# A Nanobody on a Mixed Charged and Aromatic Surface of a Bacterial ACR-Family Protein

The surface this nanobody covers has three neighbouring parts: a helix edge carrying both charges, a loop rich in aromatic and charged residues, and a second loop that is small and mostly uncharged. The target is an ACR family protein from bacteria. The effects described here, like the structures, are calculated from modelled interfaces; none is measured by experiment.

Target sequence: MLCGYVYSDAKEVCIKEACVEAEIASTDLEKQQGLMERETLAQDGGMLFVFEEEKVRTFWMKNMRFPLDIIWVDADKRIVDIHENVPPCHGSCPANICEFPVKFVLEVNSGFVERNKIQVGDTLEF
Starting nanobody sequence: QVQLVETGGGLVQPGGSLRLSCTASGFSISDKLMTWYRQAPGKQRELVAVISDDGIVTNYTDSVRGRFTISRDNTKNMVYLQMNSLKPEDTAVYYCNVAFGDSWGQGTQVTVSS

Here is the predicted structure of the unmutated complex.
Amino acid sequence: MLCGYVYSDAKEVCIKEACVEAEIASTDLEKQQGLMERETLAQDGGMLFVFEEEKVRTFWMKNMRFPLDIIWVDADKRIVDIHENVPPCHGSCPANICEFPVKFVLEVNSGFVERNKIQVGDTLEF
Amino acid sequence: QVQLVETGGGLVQPGGSLRLSCTASGFSISDKLMTWYRQAPGKQRELVAVISDDGIVTNYTDSVRGRFTISRDNTKNMVYLQMNSLKPEDTAVYYCNVAFGDSWGQGTQVTVSS
Repeated sequence: MLCGYVYSDAKEVCIKEACVEAEIASTDLEKQQGLMERETLAQDGGMLFVFEEEKVRTFWMKNMRFPLDIIWVDADKRIVDIHENVPPCHGSCPANICEFPVKFVLEVNSGFVERNKIQVGDTLEF
Repeated sequence: QVQLVETGGGLVQPGGSLRLSCTASGFSISDKLMTWYRQAPGKQRELVAVISDDGIVTNYTDSVRGRFTISRDNTKNMVYLQMNSLKPEDTAVYYCNVAFGDSWGQGTQVTVSS
């Protein structure tokens, strides 16, 4: 039976009063896998993608089983863009592109951003 | 060892064309979202084009849309960028990568000048 990756640690990531326990994806292999094939993500769970460089980046929802909010974050830990309710995809999947350079990306369950009134310009604490 | 090698750059006059190639080794691109980036002197790397693993879905930054075409050949483990109607502002070092990758090749220089 094939399983997804087991990430060694989670880190608390907070935006204003809202916190998630985010798994860390820092290697190319971890980032490529992401949350693919997961059946669920805990309500207060997420994944924090950590990159070595701040640059324009693309993400996709290939092989996801549930929708996500994608929060795009610069090197100063400031939110520069948000893509809400991004649907899962199988087959030929489009890229989700942030037009601004980013160093971190936080993926959380769809609805997190709206529920917690998160906005571009808010800062992540982690 | 994972490696990406970009080729096909050169000096070309405005309005000219070039075809860039990216050869991956040490891993397969067949299940990867692949990208082309460029970096002009004194600027950050910027996205140019992206292509889905099966080659069906593409997207481009606005400044190259309609002039550049990204494509791939998974059997050869290669990604391509056909560059038409080249302009001086396209002058840059061009890099390919996996969308989530932090490892870079040396890139290939494209210079558009009269």

Numbering runs sequentially along each chain and does not follow an antibody scheme. On the target, the helix edge offers Asp28, Lys31 and Gln32, the central loop runs from Phe51 to Lys62, and the second loop spans Ser92 to Ile97. In the starting model, the binder's CDR3 residues Phe100 and Asp102 cover the helix edge and central loop, while Asp53 and Asp54 in CDR2 reach Lys62 and Ser92. The baseline is the best design so far, and only a variant predicted to surpass it takes its place.

Variant 1. Given N59H, the variant is expected to surpass the baseline in binding the target. Position 59 lies in the binder's CDR2, where Asn59 packs against the target's Ile97. His59 does the same, while binder residues Leu33 and Val50 lose their contacts with Ala95. These contacts do not explain the gain. His59 is carried into the new baseline.

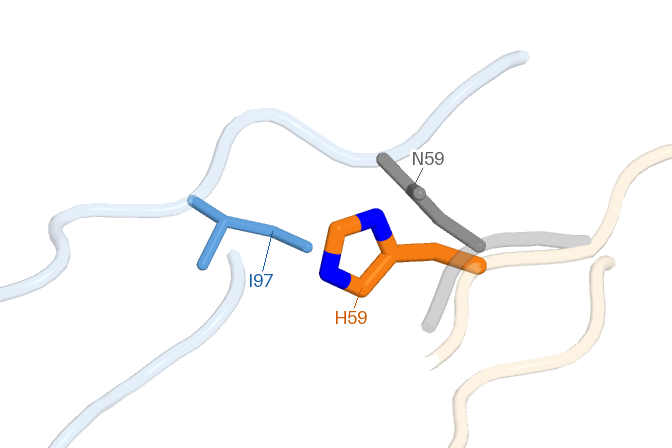
N59H in close-up, with the old side chain gray, the new one orange and the target's Ile97 blue. In every panel, a dashed line is a polar contact in that particular model; the text follows the consensus of the predictions, so the two can differ.

Variant 2. A99E + F100M + D102L, compared with the baseline, is predicted to reduce affinity for the target by a wide margin. All three sit in CDR3. Ala99 lies loosely near the target's Thr58; Glu99 hydrogen-bonds with Trp60 and packs on it. Phe100 covers Lys31, Gln32, Phe59 and Trp60, whereas Met100 shifts to Lys31, Phe49 and Phe51. Asp102 forms salt bridges with Lys31 and Arg57, and its side chain hydrogen-bonds to the backbone of Glu52; Leu102 makes no lasting contact. Losing that negative charge probably contributes, though the mutations are not separated. The baseline stands.

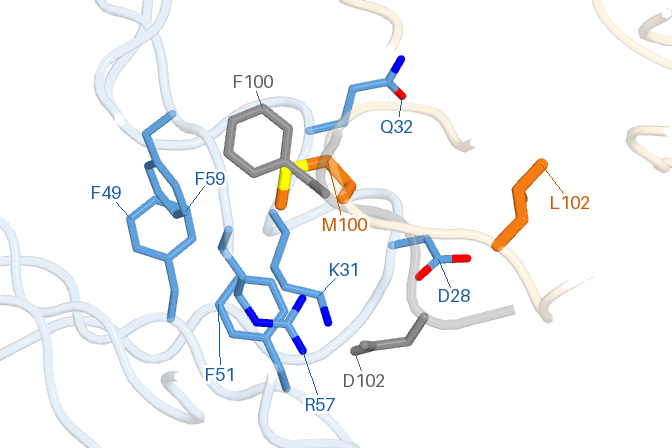
F100M and D102L in close-up, with target residues including Lys31, Phe51, Arg57 and Phe59.

Variant 3. The likely effect of T35H + D54H + D102L is that binding gets much weaker. In CDR1, Thr35 sits loosely by the target's Thr58, and His35 packs on it and adds a hydrogen bond. In CDR2, Asp54 hydrogen-bonds with Ser92, a bond His54 does not keep. Leu102 again lacks the contacts of Asp102, and the binder's Arg45 loses its salt bridge with Glu53. The lost polar and charged contacts plausibly outweigh the gain at Thr58, but the share of each mutation is unknown. The baseline is unchanged.

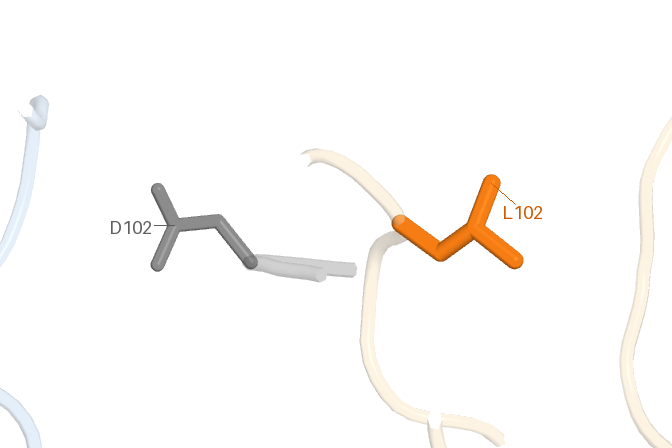
D102L, with the old binder laid onto the new pose; no target residue is close enough to be drawn.

Variant 4. Given L33G + F100D + D102S, the variant is expected to fall far short of the baseline in binding the target. Leu33, in CDR1, packs on the target's Trp60; Phe100 and Asp102 hold the CDR3 contacts already described. The model gives no dependable placement for the new residues, so their contacts cannot be read. Two hydrophobic side chains and one charge are removed from their places at once, a likely but unseparated cause. The baseline stays.

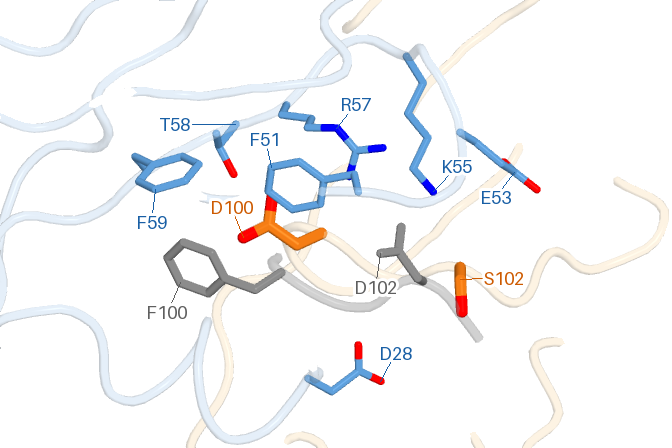
F100D and D102S in close-up, with target residues including Asp28, Phe51, Lys55, Arg57 and Phe59.

Variant 5. I56H + V57E + A99S, compared with the baseline, is predicted to preserve affinity for the target. In CDR2, Ile56 packs on the target's Ser92, while His56 only lies near it. Val57 packs on Ser92, Cys93 and Pro94, and Glu57 keeps all three contacts. In CDR3, Ser99 gains a hydrogen bond with Thr58. The retained packing at position 57 may help this set to be tolerated. With no predicted gain, it is not carried forward.

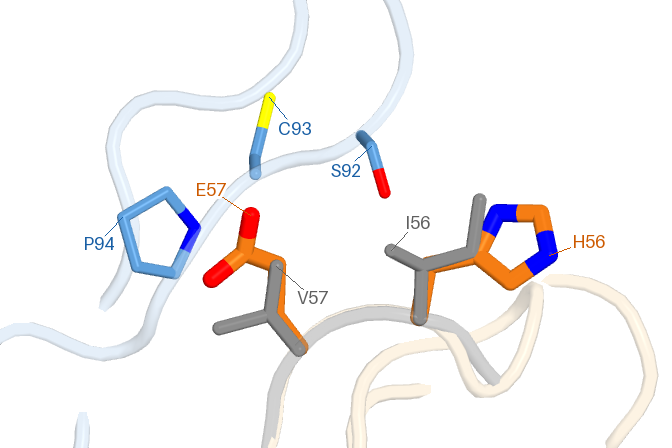
I56H and V57E in close-up, beside Ser92, Cys93 and Pro94 of the target.

Variant 6. The likely effect of G101T is that binding gets neither stronger nor weaker. Gly101, in CDR3, passes near the target's Asp28, Lys55 and Arg57 without firm contact. Thr101 packs on Asp28 and Gln32, and the neighbouring Ser103 gains a hydrogen bond with Asp28. These additional contacts bring no predicted benefit, and the model does not show why. The baseline keeps Gly101.

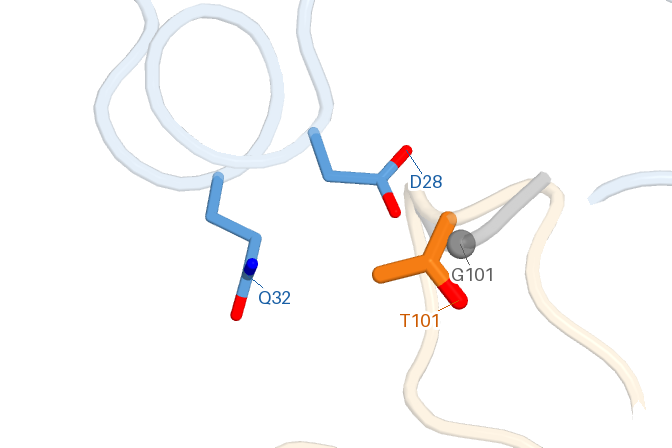
G101T in close-up, beside Asp28 and Gln32 of the target.

Variant 7. Given D53R, the variant is expected to fall far short of the baseline in binding the target. Asp53, in CDR2, packs on the target's Trp60 and forms a salt bridge with Lys62. Arg53 has no reliably modelled position. The mutation stands alone, so the predicted loss belongs to this position, and the likely reason is charge: a positive side chain replaces the negative partner of a lysine. Asp53 remains in the baseline.

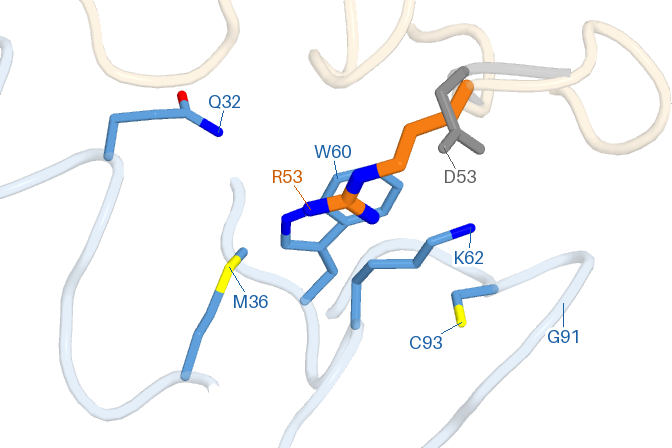
D53R, with the variant laid onto the earlier design's pose, near target residues including Trp60 and Lys62.

Variant 8. F100V, compared with the baseline, is predicted to preserve affinity for the target. Phe100 packs on the target's Lys31, Gln32, Phe59 and Trp60; the smaller Val100 keeps all but Trp60. Nearby, the binder's Arg45 gains packing on Lys55, and Val98 on Gln32. Val100 is still hydrophobic, which probably suits the contact with Phe59. The result is a tie, so Phe100 stays.

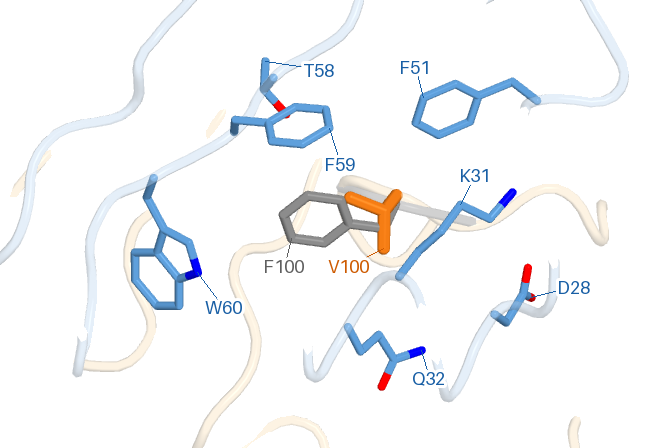
F100V in close-up, with target residues including Lys31, Gln32, Phe59 and Trp60.

Variant 9. The likely effect of D54S + F100W is that binding gets much weaker. Ser54 keeps the hydrogen bond with the target's Ser92 but not the packing, and it lacks the charge of Asp54. Trp100 still packs on Lys31 and Gln32 but loses Phe59 and Trp60. Asp102 also loses the hydrogen bond from its backbone to Asp28. The larger Trp100 may fit less well, although D54S could share the blame. Neither mutation is kept.

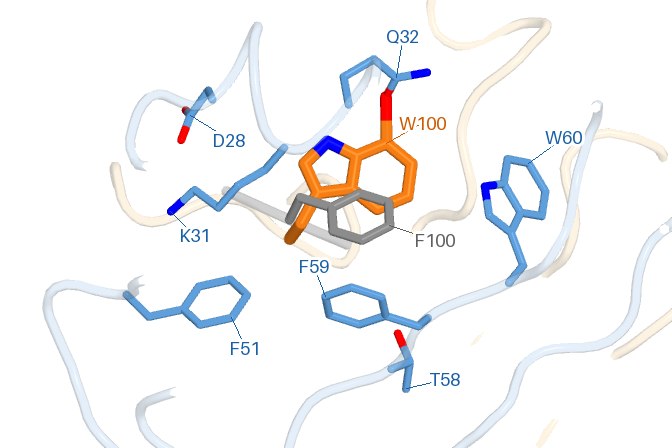
F100W in close-up, with target residues including Lys31, Gln32, Phe59 and Trp60.

Variant 10. Given K32Y, the variant is expected to fall short of the baseline in binding the target. Lys32, in CDR1, packs on the target's Gln32, and so does Tyr32, so the direct contact does not account for the loss. Changes appear elsewhere: the binder's Leu47 leaves Thr58, and Phe100 exchanges Trp60 for Phe51. These shifts may contribute. The baseline retains Lys32.

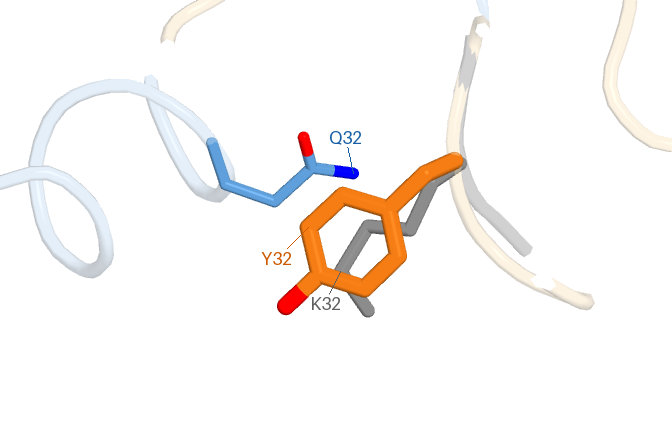
K32Y in close-up, beside Gln32 of the target.

Variant 11. K32Y + G101K + D102Y, compared with the baseline, is predicted to reduce affinity for the target by a wide margin. K32Y alone is already predicted to weaken binding, though less severely. The other two mutations put a positive side chain in place of Gly101, near the target's Lys55 and Arg57, and remove the negative charge of Asp102, which pairs with Lys31 and Arg57. That shift in charge is a probable cause, but no trustworthy contacts are available to confirm it. The baseline stands.

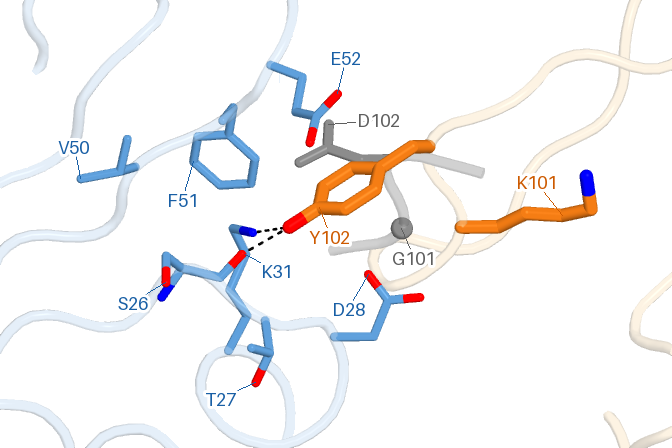
G101K and D102Y in close-up, with target residues including Asp28, Lys31, Phe51 and Glu52.

Variant 12. The likely effect of D31V + H59Y + A99L is that binding gets much weaker. Asp31, in CDR1, lies loosely near the target's Gln32 and Trp60; His59 packs on Ile97; Ala99 sits close to Thr58. The replacements cannot be placed with confidence. All three remove a charge or add bulk, which may be poorly accommodated, but nothing shows which one matters. The baseline is retained.

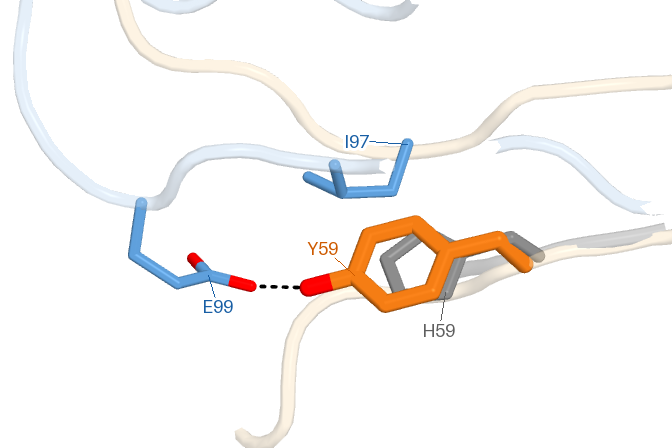
H59Y in close-up, beside Ile97 and Glu99 of the target.

Variant 13. Given L33F + D53E, the variant is expected to fall far short of the baseline in binding the target. Leu33 packs on the target's Trp60, and Asp53 adds packing there and a salt bridge with Lys62. Glu53 preserves the negative charge and Phe33 the hydrophobic character, yet neither has a dependable modelled position. Both new side chains are larger, so size is a reasonable suspect, with the two effects unseparated. Leu33 and Asp53 stay.

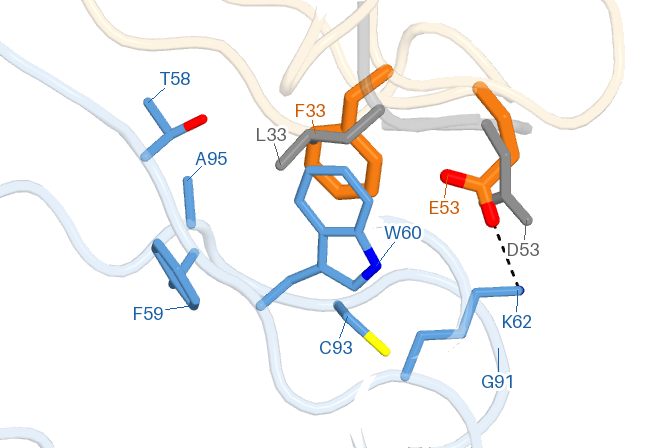
L33F and D53E in close-up, with target residues including Trp60, Lys62 and Ala95.

Variant 14. H59N + G101S, compared with the baseline, is predicted to enhance affinity for the target. Asn59 returns and packs on the target's Ile97, as His59 does. Ser101 forms a hydrogen bond from its backbone to Lys55, which Gly101 lacks. Leu33 and Val50 regain contact with Ala95, while Asp102 loses its backbone hydrogen bond to Asp28. The added contacts may help, but the two mutations are not separated. Both enter the new baseline.

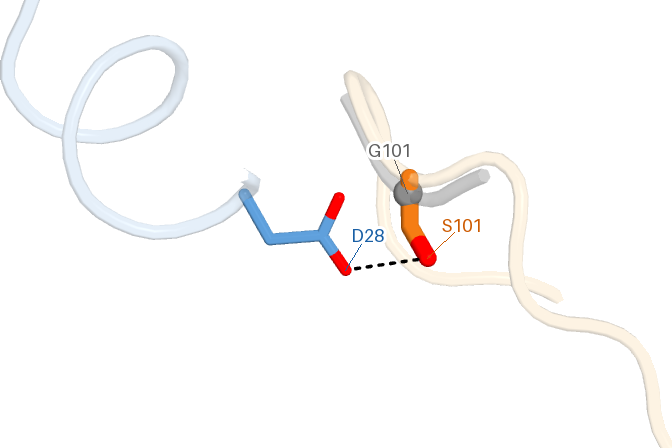
G101S in close-up, beside Asp28 of the target.

Variant 15. The likely effect of D53S + D54H + F100L is that binding gets much weaker. Before the change, Asp53 pairs with the target's Lys62, Asp54 hydrogen-bonds with Ser92, and Phe100 packs on Lys31, Gln32, Phe59 and Trp60. The model does not settle where the replacements go. Ser53 cannot supply the charge that pairs with Lys62, a likely part of the loss. The baseline is unchanged.

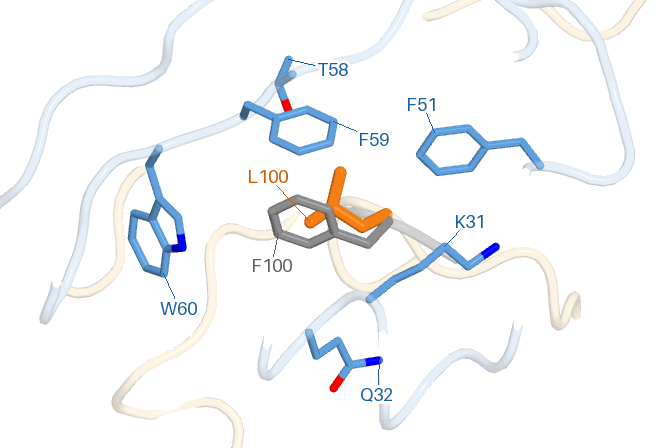
F100L in close-up, with target residues including Lys31, Gln32, Phe59 and Trp60.

Variant 16. Given V50P + V57H + S101H, the variant is expected to surpass the baseline in binding the target. In CDR2, Val50 packs on the target's Thr58 and Ala95, and Pro50 on Ala95 and Ile97. His57 keeps the packing of Val57 on Ser92, Cys93 and Pro94 and adds hydrogen bonds with Ser92, including its backbone. In CDR3, His101 packs on Asp28 and, through its own backbone, hydrogen-bonds to Arg57. The new polar contacts plausibly help, though no single mutation can claim the gain. All three are carried forward.

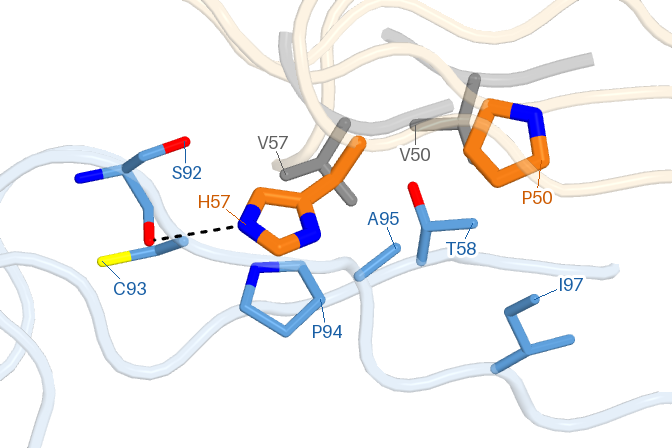
V50P and V57H in close-up, with target residues including Ser92, Pro94, Ala95 and Ile97.

Variant 17. S52I + I56L + F100L, compared with the baseline, is predicted to reduce affinity for the target by a wide margin. In CDR2, Ile52 gains packing on the target's Trp60, Ser92 and Cys93, while Leu56 stays loosely near Ser92, as Ile56 does. Leu100 loses Gln32 and Trp60. His57 also loses its hydrogen bonds with Ser92, which may matter more than the added hydrophobic contact. The contributions remain entangled, and the baseline stands.

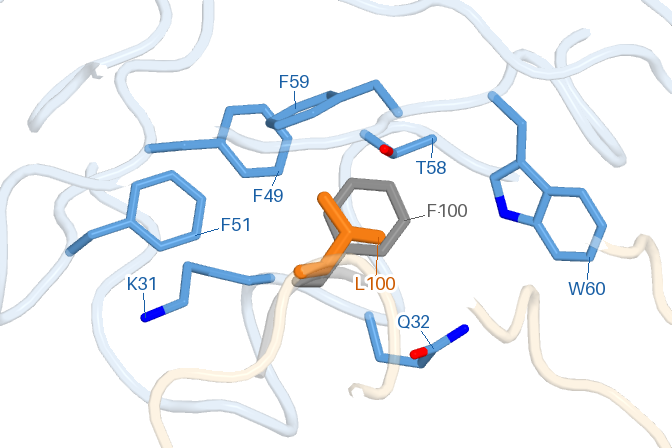
F100L in close-up, with target residues including Lys31, Phe49, Phe59 and Trp60.

Variant 18. The likely effect of D54Y + D102N is that binding gets much weaker. Asp54 hydrogen-bonds with the target's Ser92, and Asp102 forms a salt bridge with Lys31 while its side chain hydrogen-bonds to the backbone of Glu52. Neither replacement has a reliable modelled position. Asn102 is close in size to Asp102 but uncharged, so loss of charge is a plausible factor alongside the bulk of Tyr54. Neither mutation is adopted.

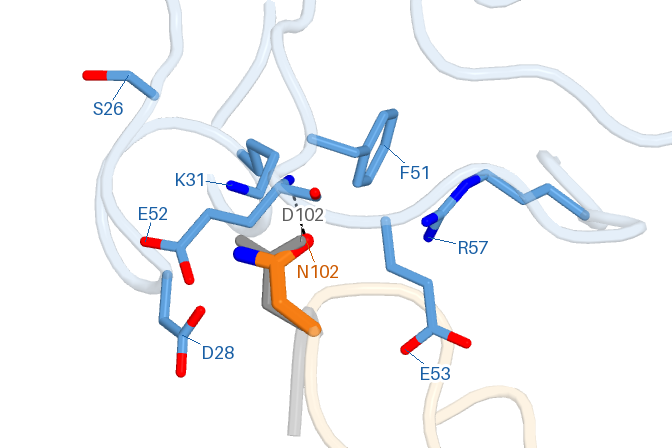
D102N in close-up, with target residues including Lys31, Phe51, Glu52 and Arg57.

The best design overall is the one from variant 16. It differs from the start by V50P + V57H + G101H, with Asn59 restored, and is predicted to bind far more strongly than the starting nanobody.

Final nanobody sequence: QVQLVETGGGLVQPGGSLRLSCTASGFSISDKLMTWYRQAPGKQRELVAPISDDGIHTNYTDSVRGRFTISRDNTKNMVYLQMNSLKPEDTAVYYCNVAFHDSWGQGTQVTVSS

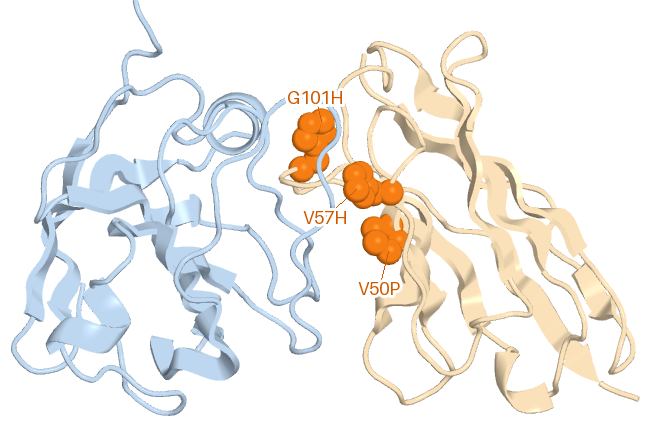
The whole final complex, with the target pale blue, the binder pale orange and the side chains that differ from the start shown as orange spheres.

What this target wants from a binder, as far as the predictions go, is negative charge at a few fixed points and compact hydrophobic contact between them. The clearest case is position 53, where Asp meets the target's Lys62 and Trp60: Arg alone is predicted to be very damaging, and Glu and Ser appear only in variants that lose heavily. Asp102, facing Lys31 and the backbone of Glu52, is also favored. Leu, Ser, Tyr and Asn all accompany large predicted losses there, though always with other mutations. The same doubt applies to Asp54 beside Ser92, where even Ser, which keeps the hydrogen bond, belongs to a losing variant.

Position 100 favors a hydrophobic side chain against Lys31 and Phe59. Phe and Val are predicted to be equivalent, while Met, Leu, Trp and Asp occur only in losing combinations. Leu33 is best kept against Trp60, since Gly and Phe both come with large losses, and Lys32 is preferred to Tyr.

Other positions leave more room. Position 57 accepts Val, Glu or His while packing beside Ser92 to Pro94, with His part of the best design. Position 101 accepts Gly, Thr, Ser or His, but Lys appears only in a losing set. Pro50 is supported only as part of a winning combination. Position 59 remains unsettled: His is favored over Asn when changed alone, yet Asn returns in a better pair. The predictions therefore favor keeping the three aspartates, avoiding positive charge near Lys62, and making polar changes at 57 and 101 before disturbing the hydrophobic contacts at 33 and 100.